Mutations in a nanobody directed at an OmpA family protein

A proline in a short helical turn, between a loop and a strand, marks the site addressed here on an OmpA family protein from Pseudenhygromyxa sp. WMMC2535. The site also takes in one face of a longer helix, and it mixes nonpolar side chains with a glutamine, an arginine and several glutamates. The binder is a nanobody of 118 residues. None of the designs has been made or assayed, so all structures and effects on binding are predictions.

The target sequence, which may be one domain of the protein, is: MQVTAVVVDAGIIEACGIQSNNAYFDYDSAKLDPATRALLSEIADCFDDGPLAGEGLELIGHADPRGSDEYNLELGESRAQSVARVLIANGMSPTHVEVESQGEALAHEDPERWPEDRRVDVRLGS

The starting nanobody is: QVQLVESGGGLVQPGGSLRLSCVDSRSSKGIYAKNWYRQAPGKERELVAALVTGDLTKYADSVKGRFTISRDNAKNTVYLQMRDLKPEDTAVYYCNLLLIGRRADNPWGQGTQVTVSS

Predicted starting complex, target first:
């Protein structure tokens, strides 16, 4: 199985020189594994005093379609907040991190693709 | 109407203490972070302390060990306990909430003056 817990925008990957691997959240989880936390530490360093210093980033949480819309909005929020906490703990200012949730709004109908829906997108902020 | 109301500022001697309060009259949902900023005359506004969801706190280097941010969710209030105040802490202090969601205007208070003078 392939898992994507954090999907990082290509611009960030290139600017920060990151070799990212994807991991997915479990169905009802916002926990981050150690490899994902290490990736986020590299991103935070890049935005704190590296090539993207002073830039902001946006975190968008997602969920697969099981459960209510409201529950999945909150789950997406929780996932994005978990990513934000790691970034901030590693040096980013809270004001440079925007948190958003799409819940299940962009979820796939095919259950075999639901692991891809359990993710946080990391994008350059506006 | 004003959503965030700061209070607790005033004139204090160096080494003194103050506790600032910020009340959210709308009981906002989806608060990701609760922040205190300050702006001294002729200076840019700076982040002083942040309380991020999951109770992660961050402080500006200039206030670490002297200031403590905290909350009382039942009262929709965030606090800034300031100890060992110095003249360079003189500023208008503002609270701010960061809300989850693109394009949301994050609310700001009108500020409360803190003056540290001998």
């Amino acid at each position: 199985m392939q898992v994507t817990a954090v999907v990082v925008d290509a611009g960030i990957i290139e600017a920060c020189g990151i070799q990212s691997n994807n991991a997915y959240f479990d169905y009802d989880s916002a926990k981050l594994d150690p490899a994902t936390r290490a990736l986020l530490s590299e991103i935070a360093d890049c935005f704190d005093d590296g090539p993207l210093a002073g830039e902001g980033l946006e975190l968008i949480g997602h969920a697969d379609p099981r459960g209510s819309d409201e529950y999945n909005l909150e789950l997406g929020e929780s996932r994005a907040q978990s990513v934000a906490r790691v970034l901030i703990a590693n040096g980013m200012s809270p004001t440079h991190v925007e948190v958003e949730s799409q819940g299940e709004a962009l979820a796939h109908e095919d259950p075999e693709r639901w692991p891809e829906d359990r993710r946080v997108d990391v994008r350059l902020g506006s | 109407q004003v959503q965030l109301v700061e209070s607790g500022g005033g004139l204090v001697q160096p080494g003194g203490s103050l506790r600032l309060s910020c009340v959210d009259s709308r009981s906002s949902k989806g608060i990701y972070a609760k922040n205190w900023y300050r702006q001294a005359p002729g200076k840019e506004r700076e982040l002083v302390a942040a309380l991020v969801t999951g109770d992660l706190t961050k402080y500006a280097d200039s206030v670490k060990g002297r200031f403590t941010i905290s909350r009382d969710n039942a009262k929709n209030t965030v606090y800034l306990q300031m100890r060992d105040l110095k003249p360079e802490d003189t500023a208008v202090y503002y609270c701010n909430l960061l809300l989850i969601g693109r394009r949301a205007d994050n609310p700001w208070g009108q500020g409360t003056q803190v003056t540290v003078s001998s």

Numbering runs sequentially along each chain and follows no antibody scheme. At the start, nanobody CDR2 lies against target Gln81, Arg85 and Ile88 on the helix and against the proline, Pro94. CDR1 reaches between helix and strand, while CDR3 extends from target Pro94 along the strand, pairing its backbone with that of Val99. Each design is made from and compared with the baseline, the best design so far.

The first design changes nanobody Tyr32 to Trp in CDR1 and Leu98 to Ile in CDR3. The tyrosine touches target Gln81 and Val99, and the leucine touches Pro94 and Thr95. The pair is predicted to be tolerated without benefit, so the baseline stands. The tryptophan adds target Ala84, Ile88 and Val97, and the isoleucine keeps the leucine's partners. Elsewhere, nanobody Tyr37 gains a hydrogen bond to target Thr95, while nanobody Lys58 loses target Ile88.

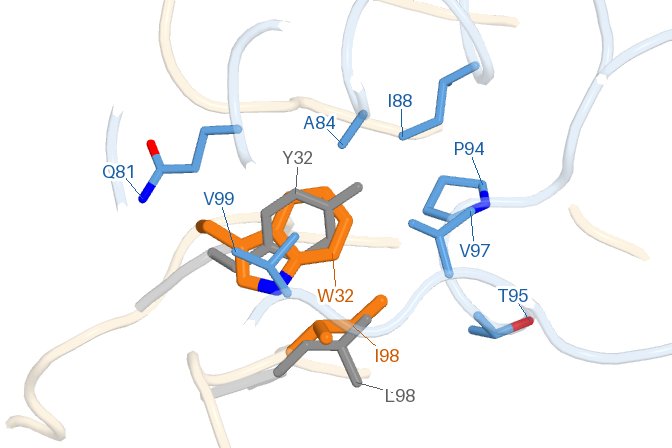
Tyr32 to Trp and Leu98 to Ile, with old side chains in gray, new ones in orange and target residues, including Gln81, Ile88, Pro94 and Val99, in blue. Only one of the repeated predictions is pictured each time, with dashes for its possible hydrogen bonds; the text counts only contacts that most of the models share.

The next design carries Tyr32 to Trp alone, again replacing the ring that rests on target Gln81 and Val99. It is expected to enhance affinity and becomes the baseline. The indole keeps those partners and reaches target Ala84, Ile88, Pro94 and Val97, probably covering more of the nonpolar surface between helix and strand. By comparison, Leu98 to Ile appears to cancel this gain in the previous design.

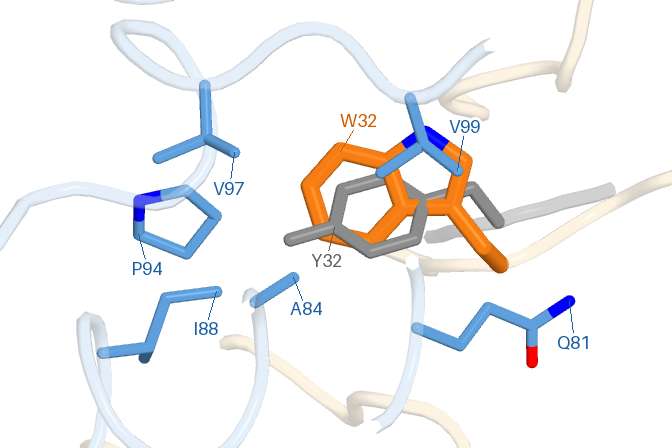
Tyr32 to Trp among target Gln81, Ala84, Ile88, Pro94, Val97 and Val99.

Lys58 to Trp in CDR2 is then combined with Arg103 to His in CDR3. In the current baseline the lysine hydrogen bonds to the backbone of target Gly91 and Met92, and the arginine has no lasting partner. The combination is predicted to be advantageous, and both mutations are carried forward. Trp58 lies against target Ile88, Ser93 and Pro94, whereas His103 remains unengaged. Nanobody Leu47 also meets target Thr95, and nanobody Arg102 forms a salt bridge with target Glu100. Aromatic rings often pack well on proline, a plausible source of the gain, although this design does not separate the mutations.

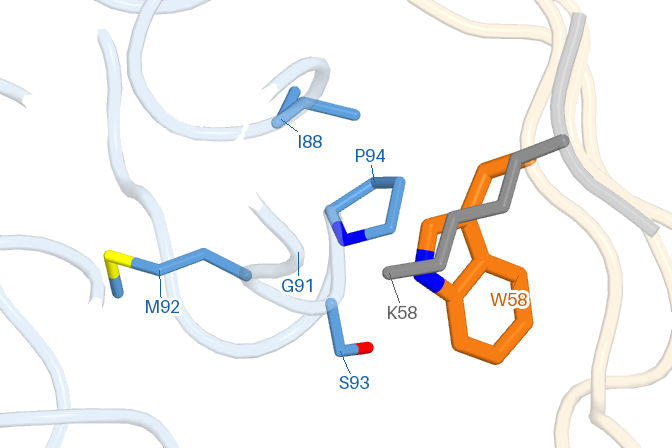
Lys58 to Trp beside target Ile88, Gly91, Met92, Ser93 and Pro94.

Nanobody Leu56, which covers Arg85, Ile88 and Ala89 on the target helix, is mutated to Thr. Expected affinity is about unchanged, and the mutation is not kept. The threonine loses Arg85 but retains Ile88 and Ala89, suggesting that a small branched side chain provides enough packing here.

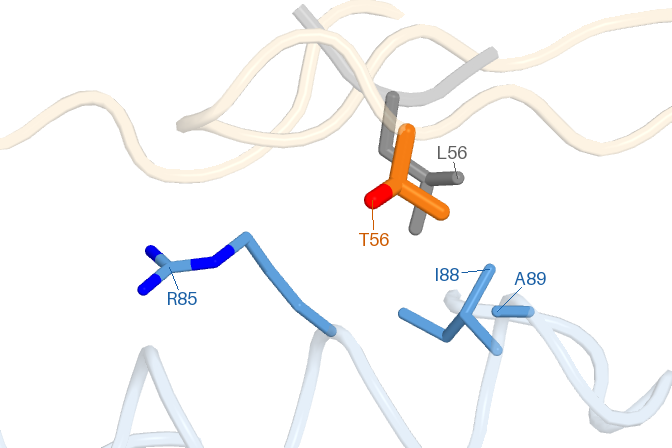
Leu56 to Thr against target Arg85, Ile88 and Ala89.

Another design pairs Ala50 to Thr in CDR2 with Ile100 to Val in CDR3. The alanine sits on target Pro94, and the isoleucine on Glu77 and Val99. Together the mutations are expected to reduce affinity greatly, and both are dropped. The new residues keep the old partners, and the valine even adds target Glu100, so the contacts do not explain the loss. Crowding at the proline and thinner packing on the strand are both possible.

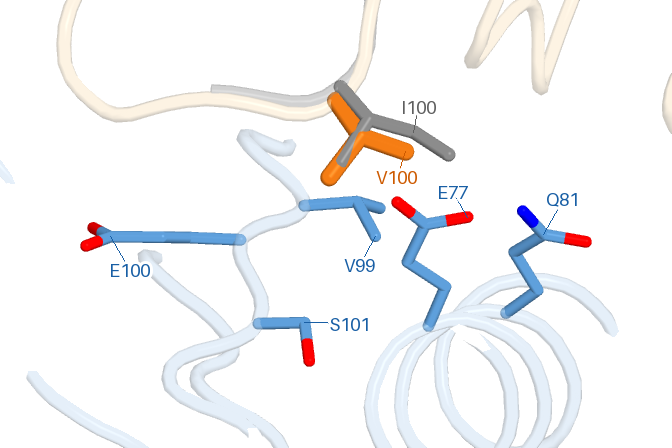
Ile100 to Val near target Glu77, Gln81, Val99 and Glu100.

In CDR2, Thr53 hydrogen bonds to target Gln81 and Arg85. Mutating Thr53 to Asp is predicted to be neutral, leaving the baseline in place. The aspartate forms a salt bridge with Arg85 in place of those bonds, apparently an even exchange.

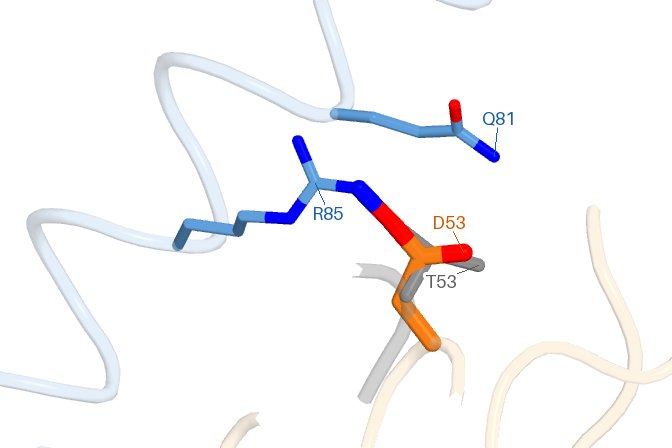
Thr53 to Asp with target Gln81 and Arg85.

Leu98 to Val and Gly101 to Ser are introduced together in CDR3, where the leucine touches target Pro94 and the glycine makes the backbone hydrogen bond to target Val99. This design is predicted to be severely damaging and is set aside. Neither new residue stays in contact with the target, and nanobody Trp32 loses target Ile88, Val97 and Val99. Valine may be too short to reach the proline, or a side chain at position 101 may obstruct the backbone pairing; the effects cannot be told apart.

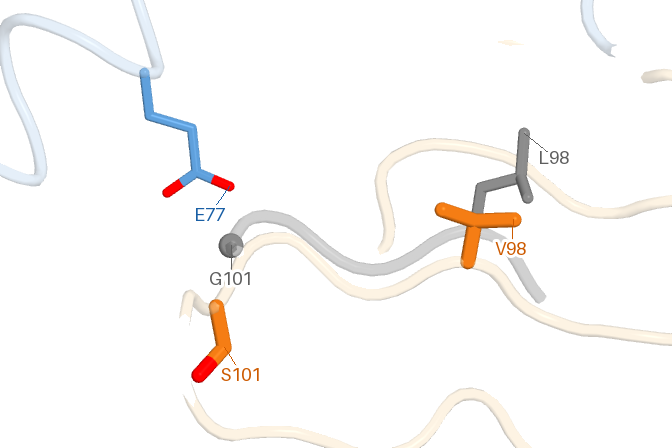
Gly101 to Ser and Leu98 to Val with target Glu77, the old nanobody superimposed on the new pose.

Thr53 to Asp returns alongside Lys34 to Thr in CDR1. The original Thr53 bonds to target Gln81 and Arg85, while the lysine has no regular target contact. Little change in affinity is expected, and neither mutation is adopted. Nanobody Asp53 and Asp55 both form salt bridges with target Arg85, Thr34 stays out of contact, and framework Tyr37 and Leu47 lose target Thr95. The added charge pairing may be offset by lost packing or by the cost of stripping water from charged groups.

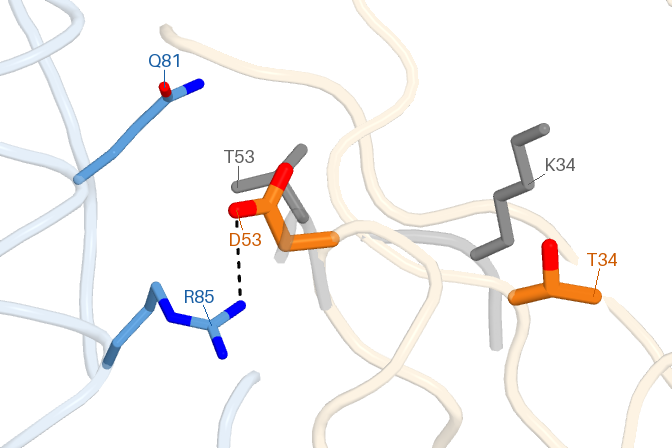
Thr53 to Asp and Lys34 to Thr, shown with target Gln81 and Arg85.

Ile100 to Lys replaces the CDR3 side chain that rests on target Glu77 and Val99. The mutation is expected to reduce affinity sharply, so the isoleucine stays. No reliable arrangement of the complex emerges. Although the nearby target glutamates might seem to invite a positive charge, nonpolar packing against Val99 probably matters more.

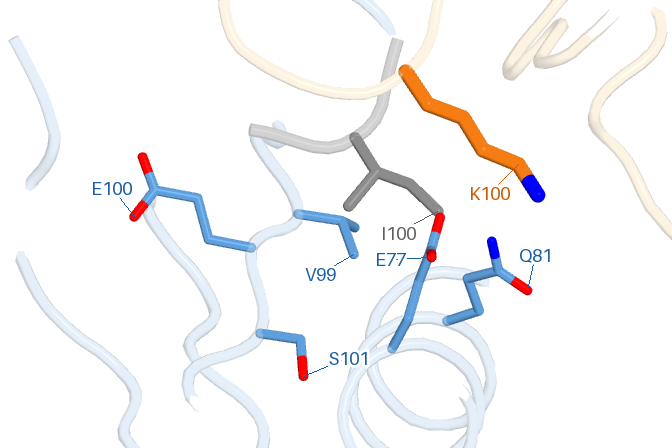
Ile100 to Lys near target Glu77, Gln81, Val99 and Glu100.

Further along CDR3, Arg102 can form salt bridges with target Glu58 and Glu100. Arg102 to Tyr is predicted to be tolerated, with no gain to displace the baseline. The tyrosine finds no steady partner, which implies that these salt bridges contribute little overall.

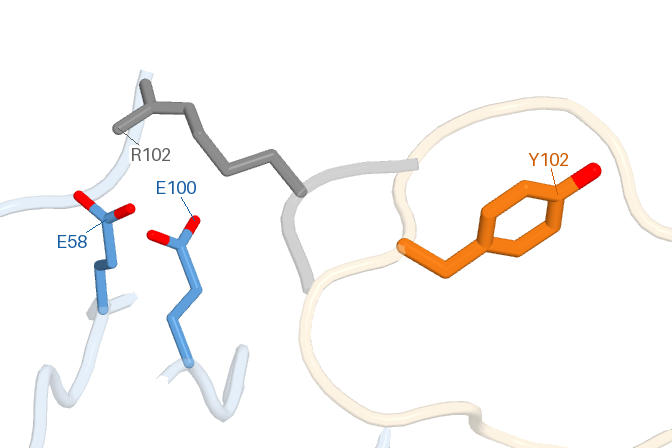
Arg102 to Tyr with target Glu58 and Glu100.

The following design reverts Trp58 to Lys and changes Leu98 to Ile. The tryptophan covers target Ile88, Ser93 and Pro94, and the leucine also touches Pro94. A large reduction in affinity is expected, and the baseline is retained. The lysine returns to the backbone of target Gly91 and Met92, and the isoleucine contacts Pro94 and Thr95. Nanobody Leu47 loses target Thr95, and nanobody Thr53 loses its bond to target Arg85. Removal of the aromatic packing is a likely cause, though Ile98 may share in it.

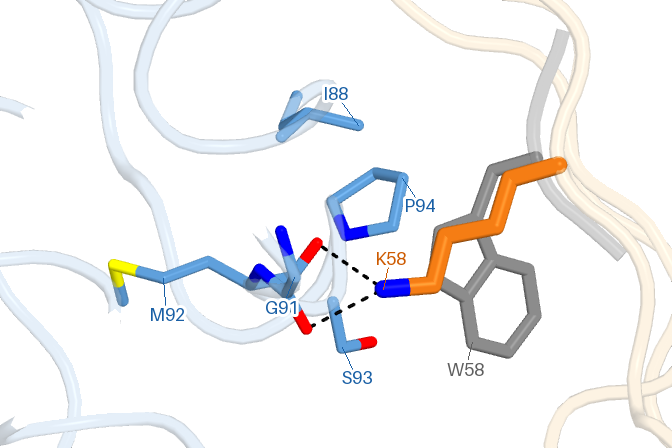
Trp58 to Lys beside target Ile88, Gly91, Met92, Ser93 and Pro94.

Ala50 to Gly removes the CDR2 methyl group that touches target Pro94. The mutation is predicted to be advantageous and enters the baseline. The glycine makes no persistent contact itself, but nanobody Val52 now reaches the proline, and the salt bridge from nanobody Arg102 to target Glu100 disappears. The extra room or backbone freedom may let neighboring residues settle more closely around the proline.

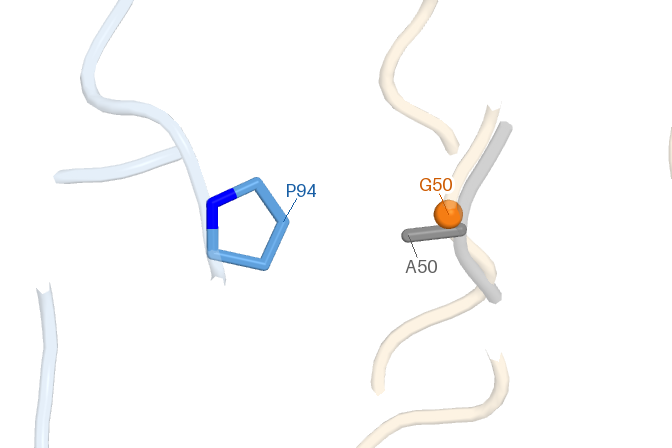
Ala50 to Gly next to target Pro94.

Leu56 to Tyr is next combined with Gly101 to Phe. The leucine lies on target Arg85, Ile88 and Ala89, and the glycine pairs with the backbone of target Val99. The two together are predicted to be highly damaging and are discarded. The nanobody cannot be placed on the target with confidence. Either ring might be too bulky for its position, and an obstruction at 101 would agree with the earlier design containing Ser101, but neither mutation is examined alone.

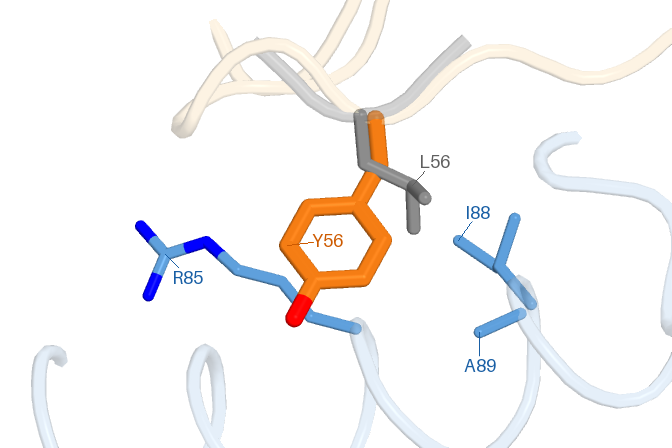
Leu56 to Tyr with target Arg85, Ile88 and Ala89.

Leu56 to Gly takes away the side chain lying on those same helix residues. It is expected to reduce affinity substantially, and the leucine is kept. The glycine has no stable contact, and nanobody Val52 loses target Pro94. Since threonine is tolerated, the position seems to need some side chain against target Ile88 and Ala89, though not necessarily a large one.

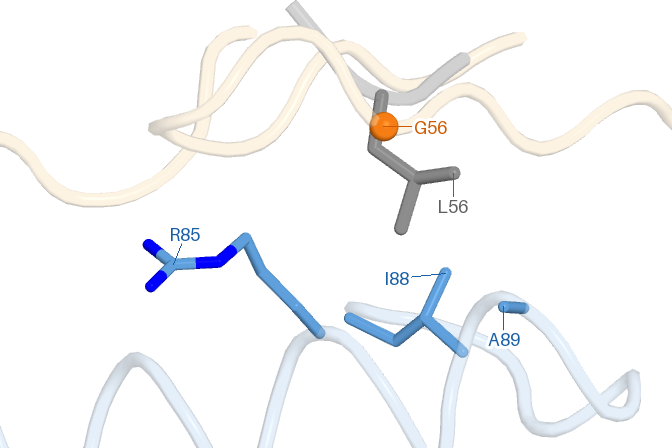
Leu56 to Gly with target Arg85, Ile88 and Ala89.

Thr53 to His alters the CDR2 residue that hydrogen bonds to target Gln81 and Arg85. The mutation is predicted to be damaging and is not retained. The histidine leans on Gln81 but makes neither bond, probably because its ring cannot put a polar atom where the small threonine does.

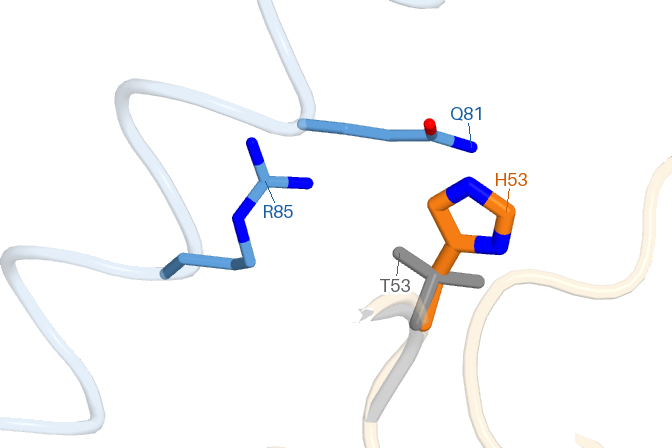
Thr53 to His with target Gln81 and Arg85.

Trp58 to Lys is now made by itself, taking the indole off target Ile88, Ser93 and Pro94. Predicted affinity falls steeply, so the tryptophan remains. The modelled complex is too uncertain to assign new contacts. This design isolates position 58 and supports the inference that aromatic packing there is a main support of the interface.

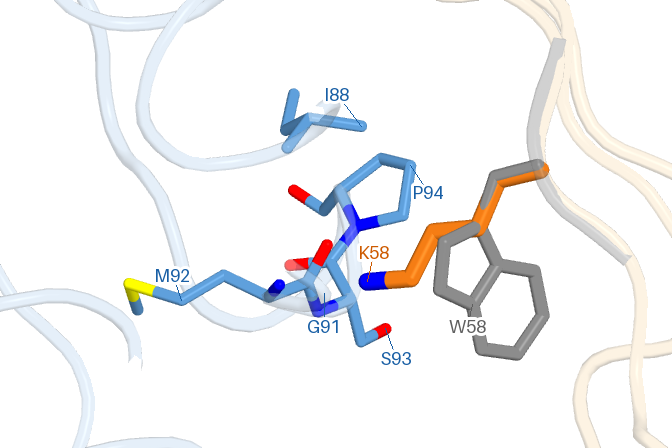
Trp58 to Lys, overlaid on the earlier design's pose, with target Ile88, Gly91, Met92, Ser93 and Pro94.

Trp32 to Tyr and Trp58 to Lys together restore both starting residues. In the baseline, Trp32 contacts target Gln81, Ile88, Val97 and Val99, and Trp58 contacts Ile88, Ser93 and Pro94. The double reversion is predicted to be very damaging and is not adopted. Again there is no dependable pose. Because the mutation at 58 causes a large predicted loss on its own, the result says little more about position 32.

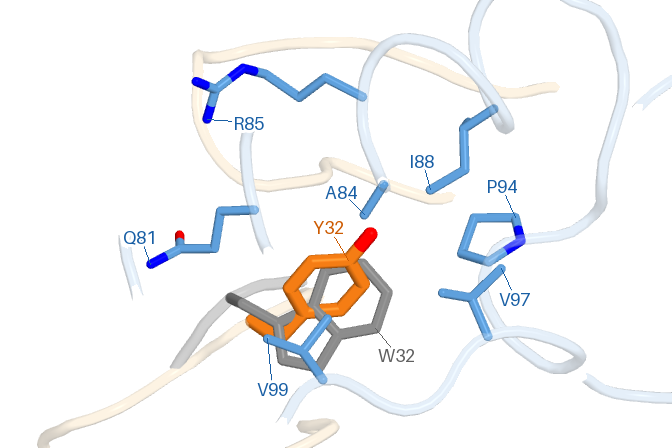
Trp32 to Tyr, overlaid on the earlier design's pose, with target residues including Gln81, Ile88, Val97 and Val99.

Thr53 to Glu places a longer acidic side chain where the threonine bonds to target Gln81 and Arg85. It is expected to reduce affinity, and the baseline holds. The glutamate only grazes those residues. Aspartate carries the same charge and is tolerated, so the extra length is the more likely problem.

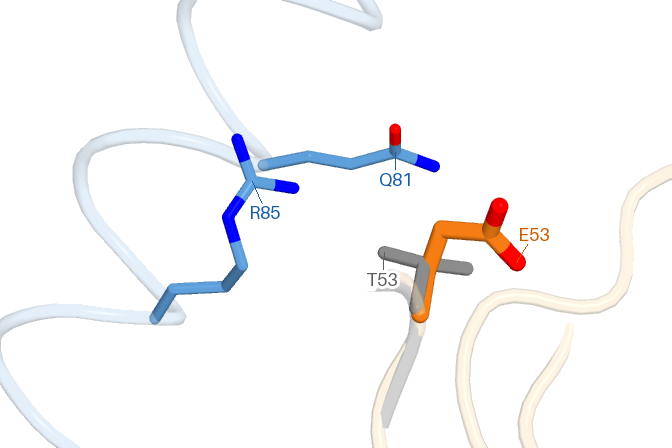
Thr53 to Glu with target Gln81 and Arg85.

The best design overall carries Tyr32 to Trp, Ala50 to Gly, Lys58 to Trp and Arg103 to His. Its interface is modelled with confidence, and the mutations together are expected to enhance affinity greatly over the start.

Its sequence is: QVQLVESGGGLVQPGGSLRLSCVDSRSSKGIWAKNWYRQAPGKERELVAGLVTGDLTWYADSVKGRFTISRDNAKNTVYLQMRDLKPEDTAVYYCNLLLIGRHADNPWGQGTQVTVSS

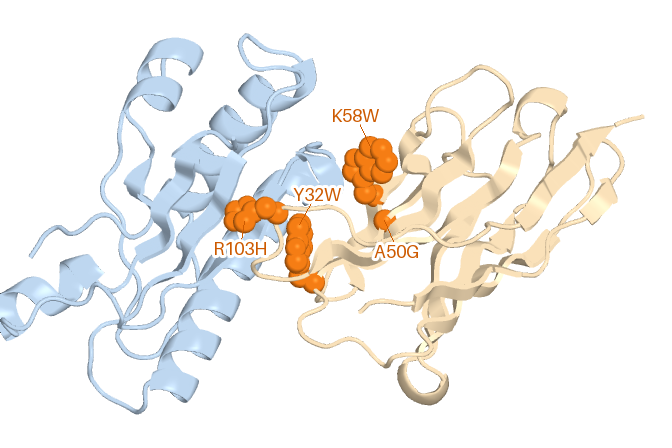
The whole final complex, with the target in pale blue, the nanobody in pale orange and the side chains that differ from the start as orange spheres.

The predictions favor a binder that covers the nonpolar surface formed by target Ile88, Pro94, Val97 and Val99. Tryptophans at nanobody positions 32 and 58 have the clearest support, the first spanning helix and strand and the second lying over target Ile88 and Pro94. Near the proline, glycine is preferred to alanine at nanobody position 50, with Val52, Leu98 and framework Leu47 packing on the ring and framework Tyr37 on adjacent target Thr95.

Along the target helix, nanobody position 56 is best given a side chain that packs, such as Leu or Thr, and position 53 a short polar one, Thr or Asp, that can engage target Arg85. Along the strand, the predictions favor keeping nanobody Ile100 and Gly101, with its backbone bond to target Val99, although the glycine is only ever changed together with another residue. Nanobody His103 hydrogen bonds to target Glu98 and Glu100 in the final model, but its own contribution is unknown.

The nanobody residues to avoid, each predicted to be damaging alone, are Lys at 58 or 100, Gly at 56, and His or Glu at 53. Designs that add salt bridges to target Arg85, or remove those to target Glu58 and Glu100, show little predicted change, so close nonpolar fit appears to matter more at this site than charge pairing.